The target is chorismate lyase from Pseudomonadota: MSLRPPFTTPAGQDPWPEILWTLPLAERPIPSGMAGVWLTDEGVLTHRLADRFGARARLEVLWQGEAEGDPVRLALLGVSEGSRLFGRTGLLVVQGRPKVLTRMGLPRDGWRPEVWAGIVAGDQPIGEWLSSLGLPPHRRSLAIGEAEVPGIDTPCPGRRHILETGRPGLNIVVEEIFLPGTIPESLELP

The starting minibinder is: MITISVKKGDKVYEVTLPDDAEELSEEELSKIVSKTLLALVLPVYLDGDDDDDELEFRVRRER

Predicted complex (target, then binder):
Amino acid sequence: MSLRPPFTTPAGQDPWPEILWTLPLAERPIPSGMAGVWLTDEGVLTHRLADRFGARARLEVLWQGEAEGDPVRLALLGVSEGSRLFGRTGLLVVQGRPKVLTRMGLPRDGWRPEVWAGIVAGDQPIGEWLSSLGLPPHRRSLAIGEAEVPGIDTPCPGRRHILETGRPGLNIVVEEIFLPGTIPESLELP
Amino acid sequence: MITISVKKGDKVYEVTLPDDAEELSEEELSKIVSKTLLALVLPVYLDGDDDDDELEFRVRRER
Repeated sequence: MSLRPPFTTPAGQDPWPEILWTLPLAERPIPSGMAGVWLTDEGVLTHRLADRFGARARLEVLWQGEAEGDPVRLALLGVSEGSRLFGRTGLLVVQGRPKVLTRMGLPRDGWRPEVWAGIVAGDQPIGEWLSSLGLPPHRRSLAIGEAEVPGIDTPCPGRRHILETGRPGLNIVVEEIFLPGTIPESLELP
Repeated sequence: MITISVKKGDKVYEVTLPDDAEELSEEELSKIVSKTLLALVLPVYLDGDDDDDELEFRVRRER
């Protein structure tokens, strides 16, 4: 039986741990090599991970919950100041090894109950859940950066994009930070 | 004293926050706790050999 973290704070917990983007997220020229390939991939990330590592990737939810949205996420989602969001920090894991640190935010309200239940369950990445319902989201607004991840001693390339569901006001902001070893190295010369 | 720990299987990884952390607001503490938990989780996965073990998170406040 898994225990979730026992936080004693009276207010809603911030679902997005502070991460320093040493290269800020922005529209940027696409990096050359495999970094560019992975950062711009519009396919299902867990499938790309599975193809690379030869085993199923799974979502490990570290924590999730409702929070008041920060100005950047509110603007990206196109929702009013003061709107509450649902947020998540998780890992995409292959064979016990973390490959991607993922964060997401979406509006708390407006989802059909059955869609919302699957979002909260956290059994799979949100894009895969929506696709399984016949509602595959469209990606846009790619931003690229590099982050210092607590516990990792090298900068990690990362991206942020918007998943559009086709319903007004019901979009999702997703960040994906590729941990060491995930993006294949290009040709290595001696 | 505020102690943050992550447990996977029989392995426990702990950090005790500095004494002045007890003066932080609940909002400020929540942010530090979340960042600290993240910093502990990744080494736990990198050190562990058994991916069947579940993660447990604990925050303890002792006076």

All structures and effects described here are a model's predictions, unverified by measurement.

The first mutant makes two changes to the binder, V33I in helix 2 and E62R in strand 3, where neither original residue keeps contact with the target. Following these changes, the target is predicted to be bound about as well as by the starting design, which remains the reference, the design to beat. Neither new side chain engages the target, which probably explains the tie, although binder F57 gains a contact with target L62.

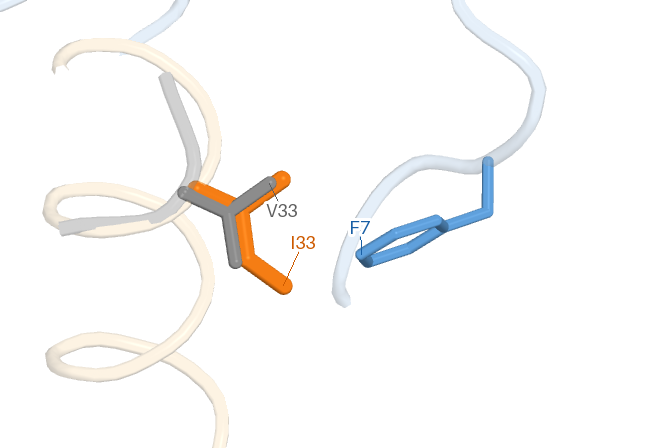
V33I beside target F7, with the old side chain in gray, the new one in orange and the target in blue. The close-ups each come from a single predicted structure, whose polar contacts are dashed; the text counts only contacts that most of the models share.

Binder D20 in helix 1 and G48 in a loop also lack lasting target contacts. If we introduce D20E and G48S, we can expect tighter binding, and this mutant becomes the reference. The new residues stay off the target. Elsewhere, binder Y45 gains a hydrogen bond to target R58, while binder K8 comes near that same arginine, an unfavorable pairing of like charges. These mixed effects do not clearly explain the gain.

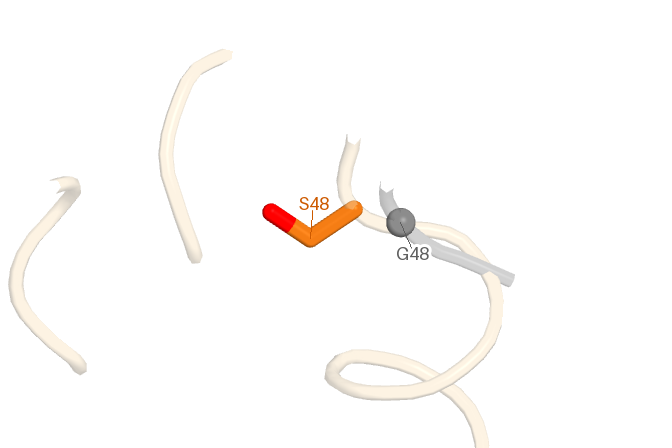
G48S in a binder loop, with no target residue near enough to draw.

Binder L38, in helix 2, rests against target L101 and P150. In the event of L38K, predicted affinity falls sharply, so the leucine stays. The mutant cannot be placed reliably on the target, leaving its contacts unknown. A likely reason for the loss is that lysine brings a charge into a nonpolar patch, where it would give up water for little in return.

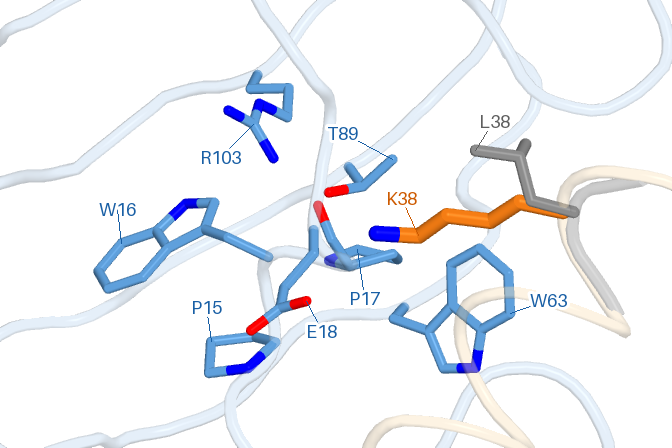
L38K overlaid on the reference pose, among target P15, W16, P17, E18, W63, T89 and R103.

The next mutant combines L38F, L46E, D51N and F57Q. Besides the L38 contacts, binder L46 has a backbone hydrogen bond with target R97, binder D51 pairs with target R58 and touches G96, and binder F57 lies against target L62 and W63. For this mutant, the modelled interface binds far worse, and the reference stands. No dependable arrangement emerges. Extra bulk at 38 or the lost charge at 51 could contribute, but the changes cannot be separated.

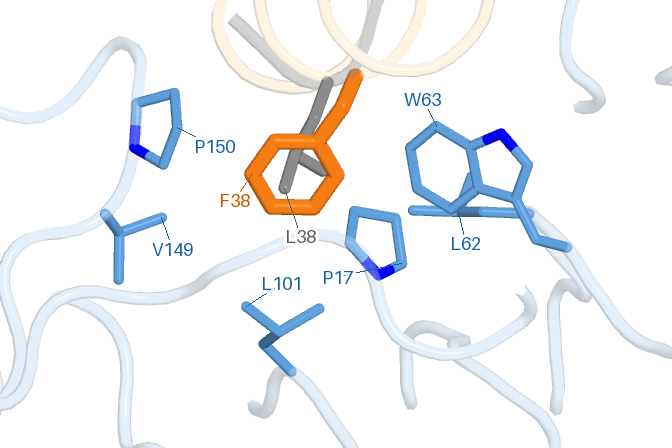
L38F with target P17, L62, W63, L101, V149 and P150.

K31H, A39L, F57V and R58M come together. Binder K31 has no regular partner, while binder A39 touches target P150, binder F57 covers target L62 and W63, and binder R58 meets target L3. The computed effect on binding is strongly detrimental, and nothing is kept. With the complex uncertain, we can only suggest that leucine crowds a space suited to alanine, or that valine covers less surface than the ring did.

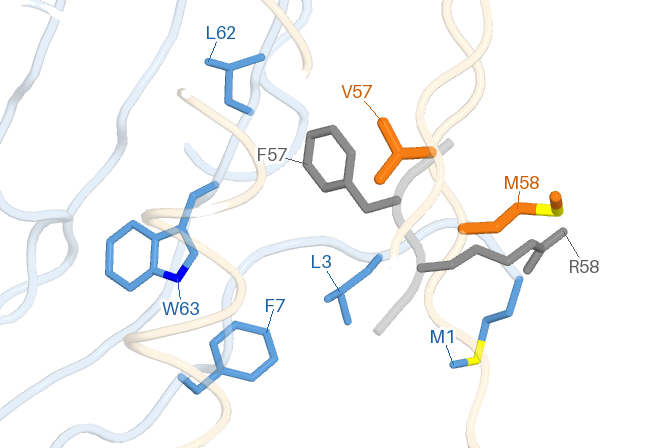
F57V and R58M near target M1, L3, F7, L62 and W63.

Another mutant carries K31Y, A39E, L46R and L55N. The binder's loop residue L55 leans on target E60, its A39 and L46 meet target P150 and R97 respectively, and its K31 is free. Following these changes, the target is expected to be bound far more weakly than by the reference, which is retained. The new contacts are unresolved. Plausibly, glutamate is a poor neighbor for the target's proline, or arginine at 46 repels target R97.

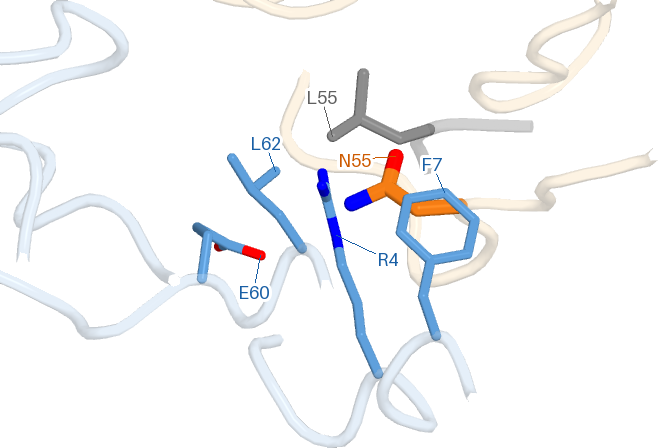
L55N with target R4, F7, E60 and L62.

Now take just L46E and F57R, replacing the leucine beside target R97 and the ring on target L62 and W63. If we introduce this pair, the prediction is much looser binding, so it is set aside. The binder finds no convincing placement. Lost nonpolar packing at 57 may be responsible, though this pair alone cannot tell us.

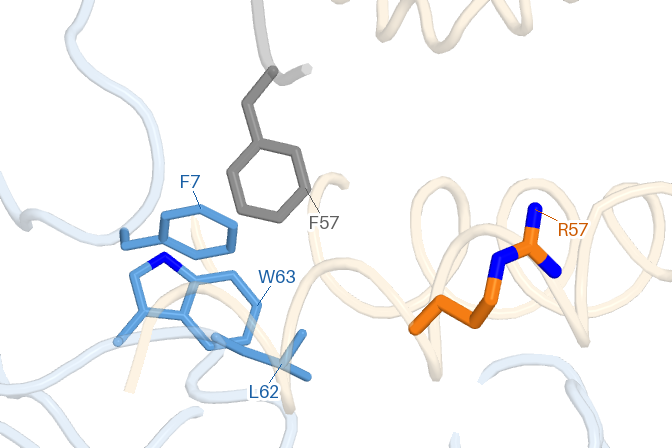
F57R from the double mutant, superimposed on the reference pose by target F7, L62 and W63.

F57R by itself removes the same ring from target L62 and W63 while leaving binder L46 intact. With this single change, affinity is predicted to decrease steeply, and the reference is unchanged. Again there are no trustworthy contacts to read. F57R is enough to cause the loss in this sequence, which suggests that the present reference depends on the ring's packing.

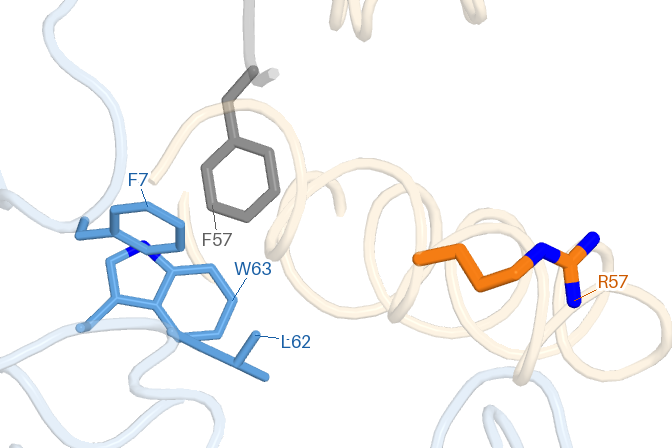
F57R alone, laid over the reference pose with target F7, L62 and W63.

L38Y, A39L, V41A and F57H all alter nonpolar contacts. Binder L38 meets target L101 and shares target P150 with binder A39, while binder F57 meets target W63 and shares target L62 with binder V41. For this mutant, the interface is computed to bind much worse, and the changes are dropped. Its position on the target is unclear. Enlarging two helix residues while shrinking another may spoil the fit, since side chains on a helix have limited room to compensate.

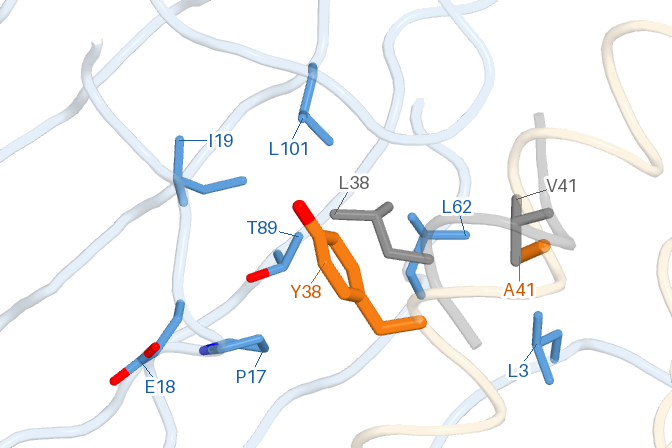
L38Y and V41A amid target L3, P17, E18, I19, L62, T89 and L101.

D49E lengthens a binder loop residue that has no stable target contact, and accompanies F57R at target L62 and W63. The predicted effect of the pair on binding is severely detrimental, so the reference holds. No reliable complex results, as with F57R alone. A slightly longer acid in the loop apparently offers no rescue.

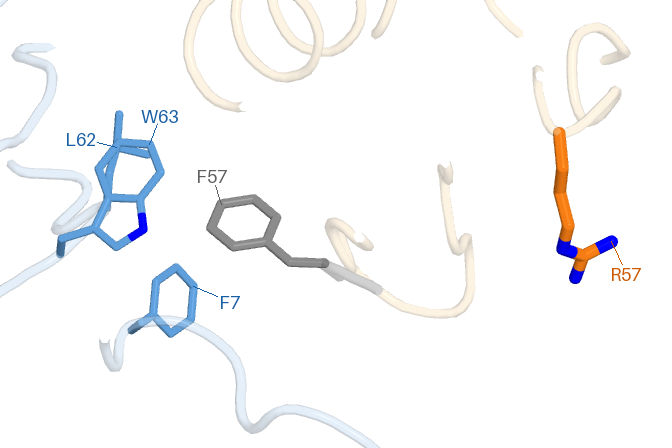
F57R from the mutant with D49E, set on the reference pose near target F7, L62 and W63.

Next are K31Q, V33L, Y45V and R60Y. Binder K31 and V33 make no persistent contact, and binder R60 touches target M1. Binder Y45 hydrogen bonds to target R58 and E60 and nestles against E60, L91, V93 and P98. Following these changes, the model predicts that the target will be bound far worse, and none is adopted. The new contacts cannot be assigned. Valine is probably too short to fill the ring's place, although the other changes may share the blame.

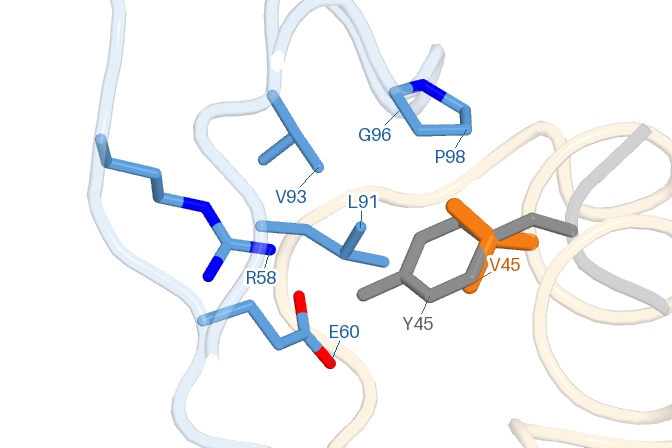
Y45V facing target R58, E60, L91, V93, G96 and P98.

Y45F removes only the hydroxyl from that tyrosine, the group able to hydrogen bond with target R58 and E60. If we introduce it, we see tighter predicted binding, and this mutant becomes the reference. Binder F45 loses the hydrogen bonds but still sits against target E60, L91, V93 and P98, and binder L46 now rests on target R97. The ring seems to be what matters. A partly buried hydroxyl must shed water, and its hydrogen bonds may not repay that cost.

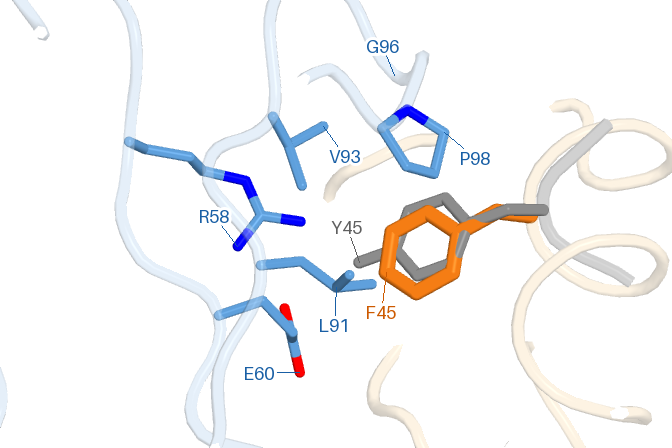
Y45F surrounded by target R58, E60, L91, V93, G96 and P98.

On this background come S30N, D50N, D51E and F57Q. Binder S30 grazes target T9, binder D50 is unengaged, binder D51 has its salt bridge to target R58 and contact with G96, and binder F57 touches target P6, L62 and W63. With these changes, affinity is expected to decrease, so they are not kept.

Binder N30 brushes target P10 and D14, and binder N50 stays free. Binder E51 trades the salt bridge for a backbone hydrogen bond with target R58 and lies against Q95 and G96. Binder Q57 hydrogen bonds to target W63 and the L62 backbone, but packs only against W63. The new polar contacts may not make up for the lost ion pair and packing.

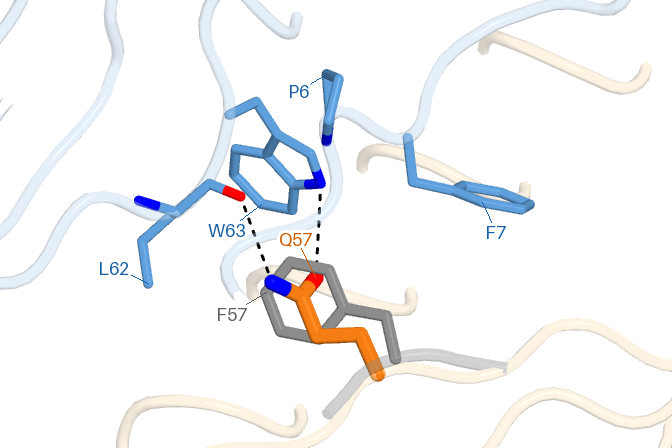
F57Q next to target P6, F7, L62 and W63.

The following mutant joins S30N, V41I, L46E and F57R. In the reference, binder S30 skims target T9, binder V41 meets target L62, binder L46 meets target R97, and binder F57 spans target P6, L62 and W63. For this mutant, the modelled interface binds better, and all four changes enter the reference.

The binder shifts on the target. Its R57 lies along target L62 and hydrogen bonds to that residue's backbone, while its I41 keeps the L62 contact. Binder N30 only grazes target D14, as binder E46 does target R97 and P98. Earlier, F57R fared very badly with or without L46E, but now F45, I41 and N30 are present. Perhaps they support a placement that suits arginine, though no one of them can be credited. A change's value can depend on the sequence around it.

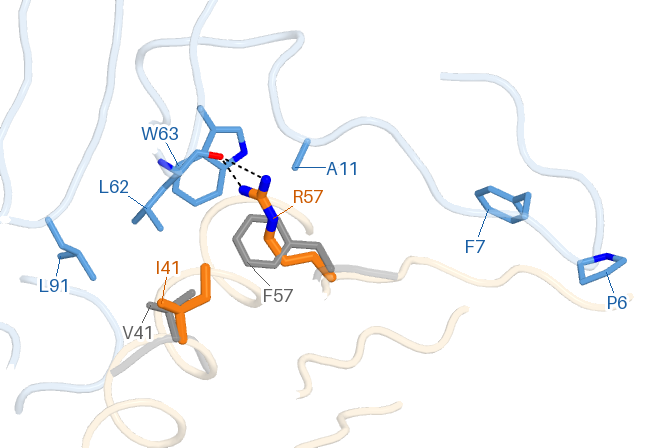
F57R and V41I with target P6, F7, A11, L62, W63 and L91.

L29D in helix 2 is then combined with R58Q, R60W and R61A in strand 3. Binder L29 has no settled target contact, binder R58 lightly touches target F7 and T8, binder R60 brushes target F7, and binder R61 rests on target L3. The computed effect on binding is highly unfavorable, and the reference stays. The binder's placement becomes uncertain, and these modest contacts hardly explain so large a loss. Aspartate, a poor helix former, might destabilize the binder itself.

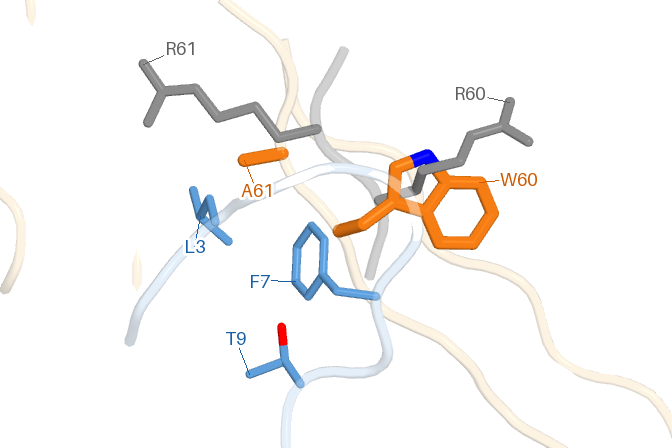
R61A and R60W mapped onto the reference pose beside target L3, F7 and T9.

Consider I4V in strand 1, D19K in helix 1, and E56I and R58I in strand 3. Of the old residues, only binder R58 reaches the target, glancing off its F7 and T8. Following these changes, the target is predicted to be bound better, and the mutant becomes the reference. Binder I58 just brushes target F7 and the others form no lasting contacts, so their contacts do not explain the gain. Isoleucine favors strands and may help steady strand 3.

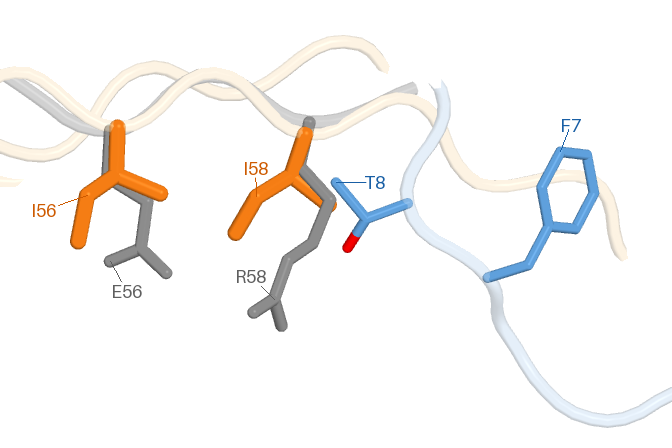
R58I and E56I near target F7 and T8.

This mutant is the best design overall, with far better predicted binding than the start. It carries I4V, D19K, D20E, S30N, V41I, Y45F, L46E, G48S, E56I, F57R and R58I.

Its sequence is: MITVSVKKGDKVYEVTLPKEAEELSEEELNKIVSKTLLALILPVFEDSDDDDDELIRIVRRER

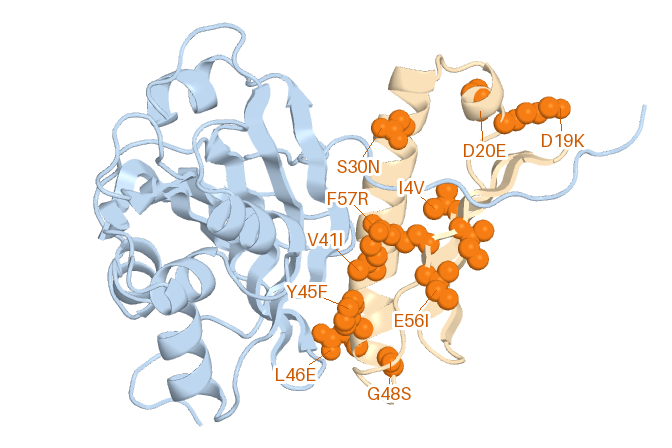
The whole final complex, with the target in pale blue, the binder in pale orange and side chains that differ from the start as orange spheres.

The predictions favor a binder that lays a largely nonpolar helix face across the target's strands and neighboring loops. Binder S34 and L37 meet target W63, binder K35, L38 and A39 gather around target P150, and binder L42 reaches target L91, P98 and I152. The favored designs keep leucine at 38, a small alanine at 39, and valine or isoleucine at 41 against target L62. At 45 they have an aromatic ring against target L91, V93 and P98, with phenylalanine preferred to tyrosine.

Around this core, the best model pairs acids with the target's arginines, binder D51 with target R58 and binder E46 with target R97, though neither pairing is tested alone. Binder position 57 favors a side chain that packs against target L62: phenylalanine, or arginine with a backbone hydrogen bond when the surrounding sequence accommodates it. The predictions argue against lysine at 38 and against introducing that arginine on its own. Less certainly, because these changes come only in groups, they also discourage larger residues at 38 and 39 and small ones at 41 and 45.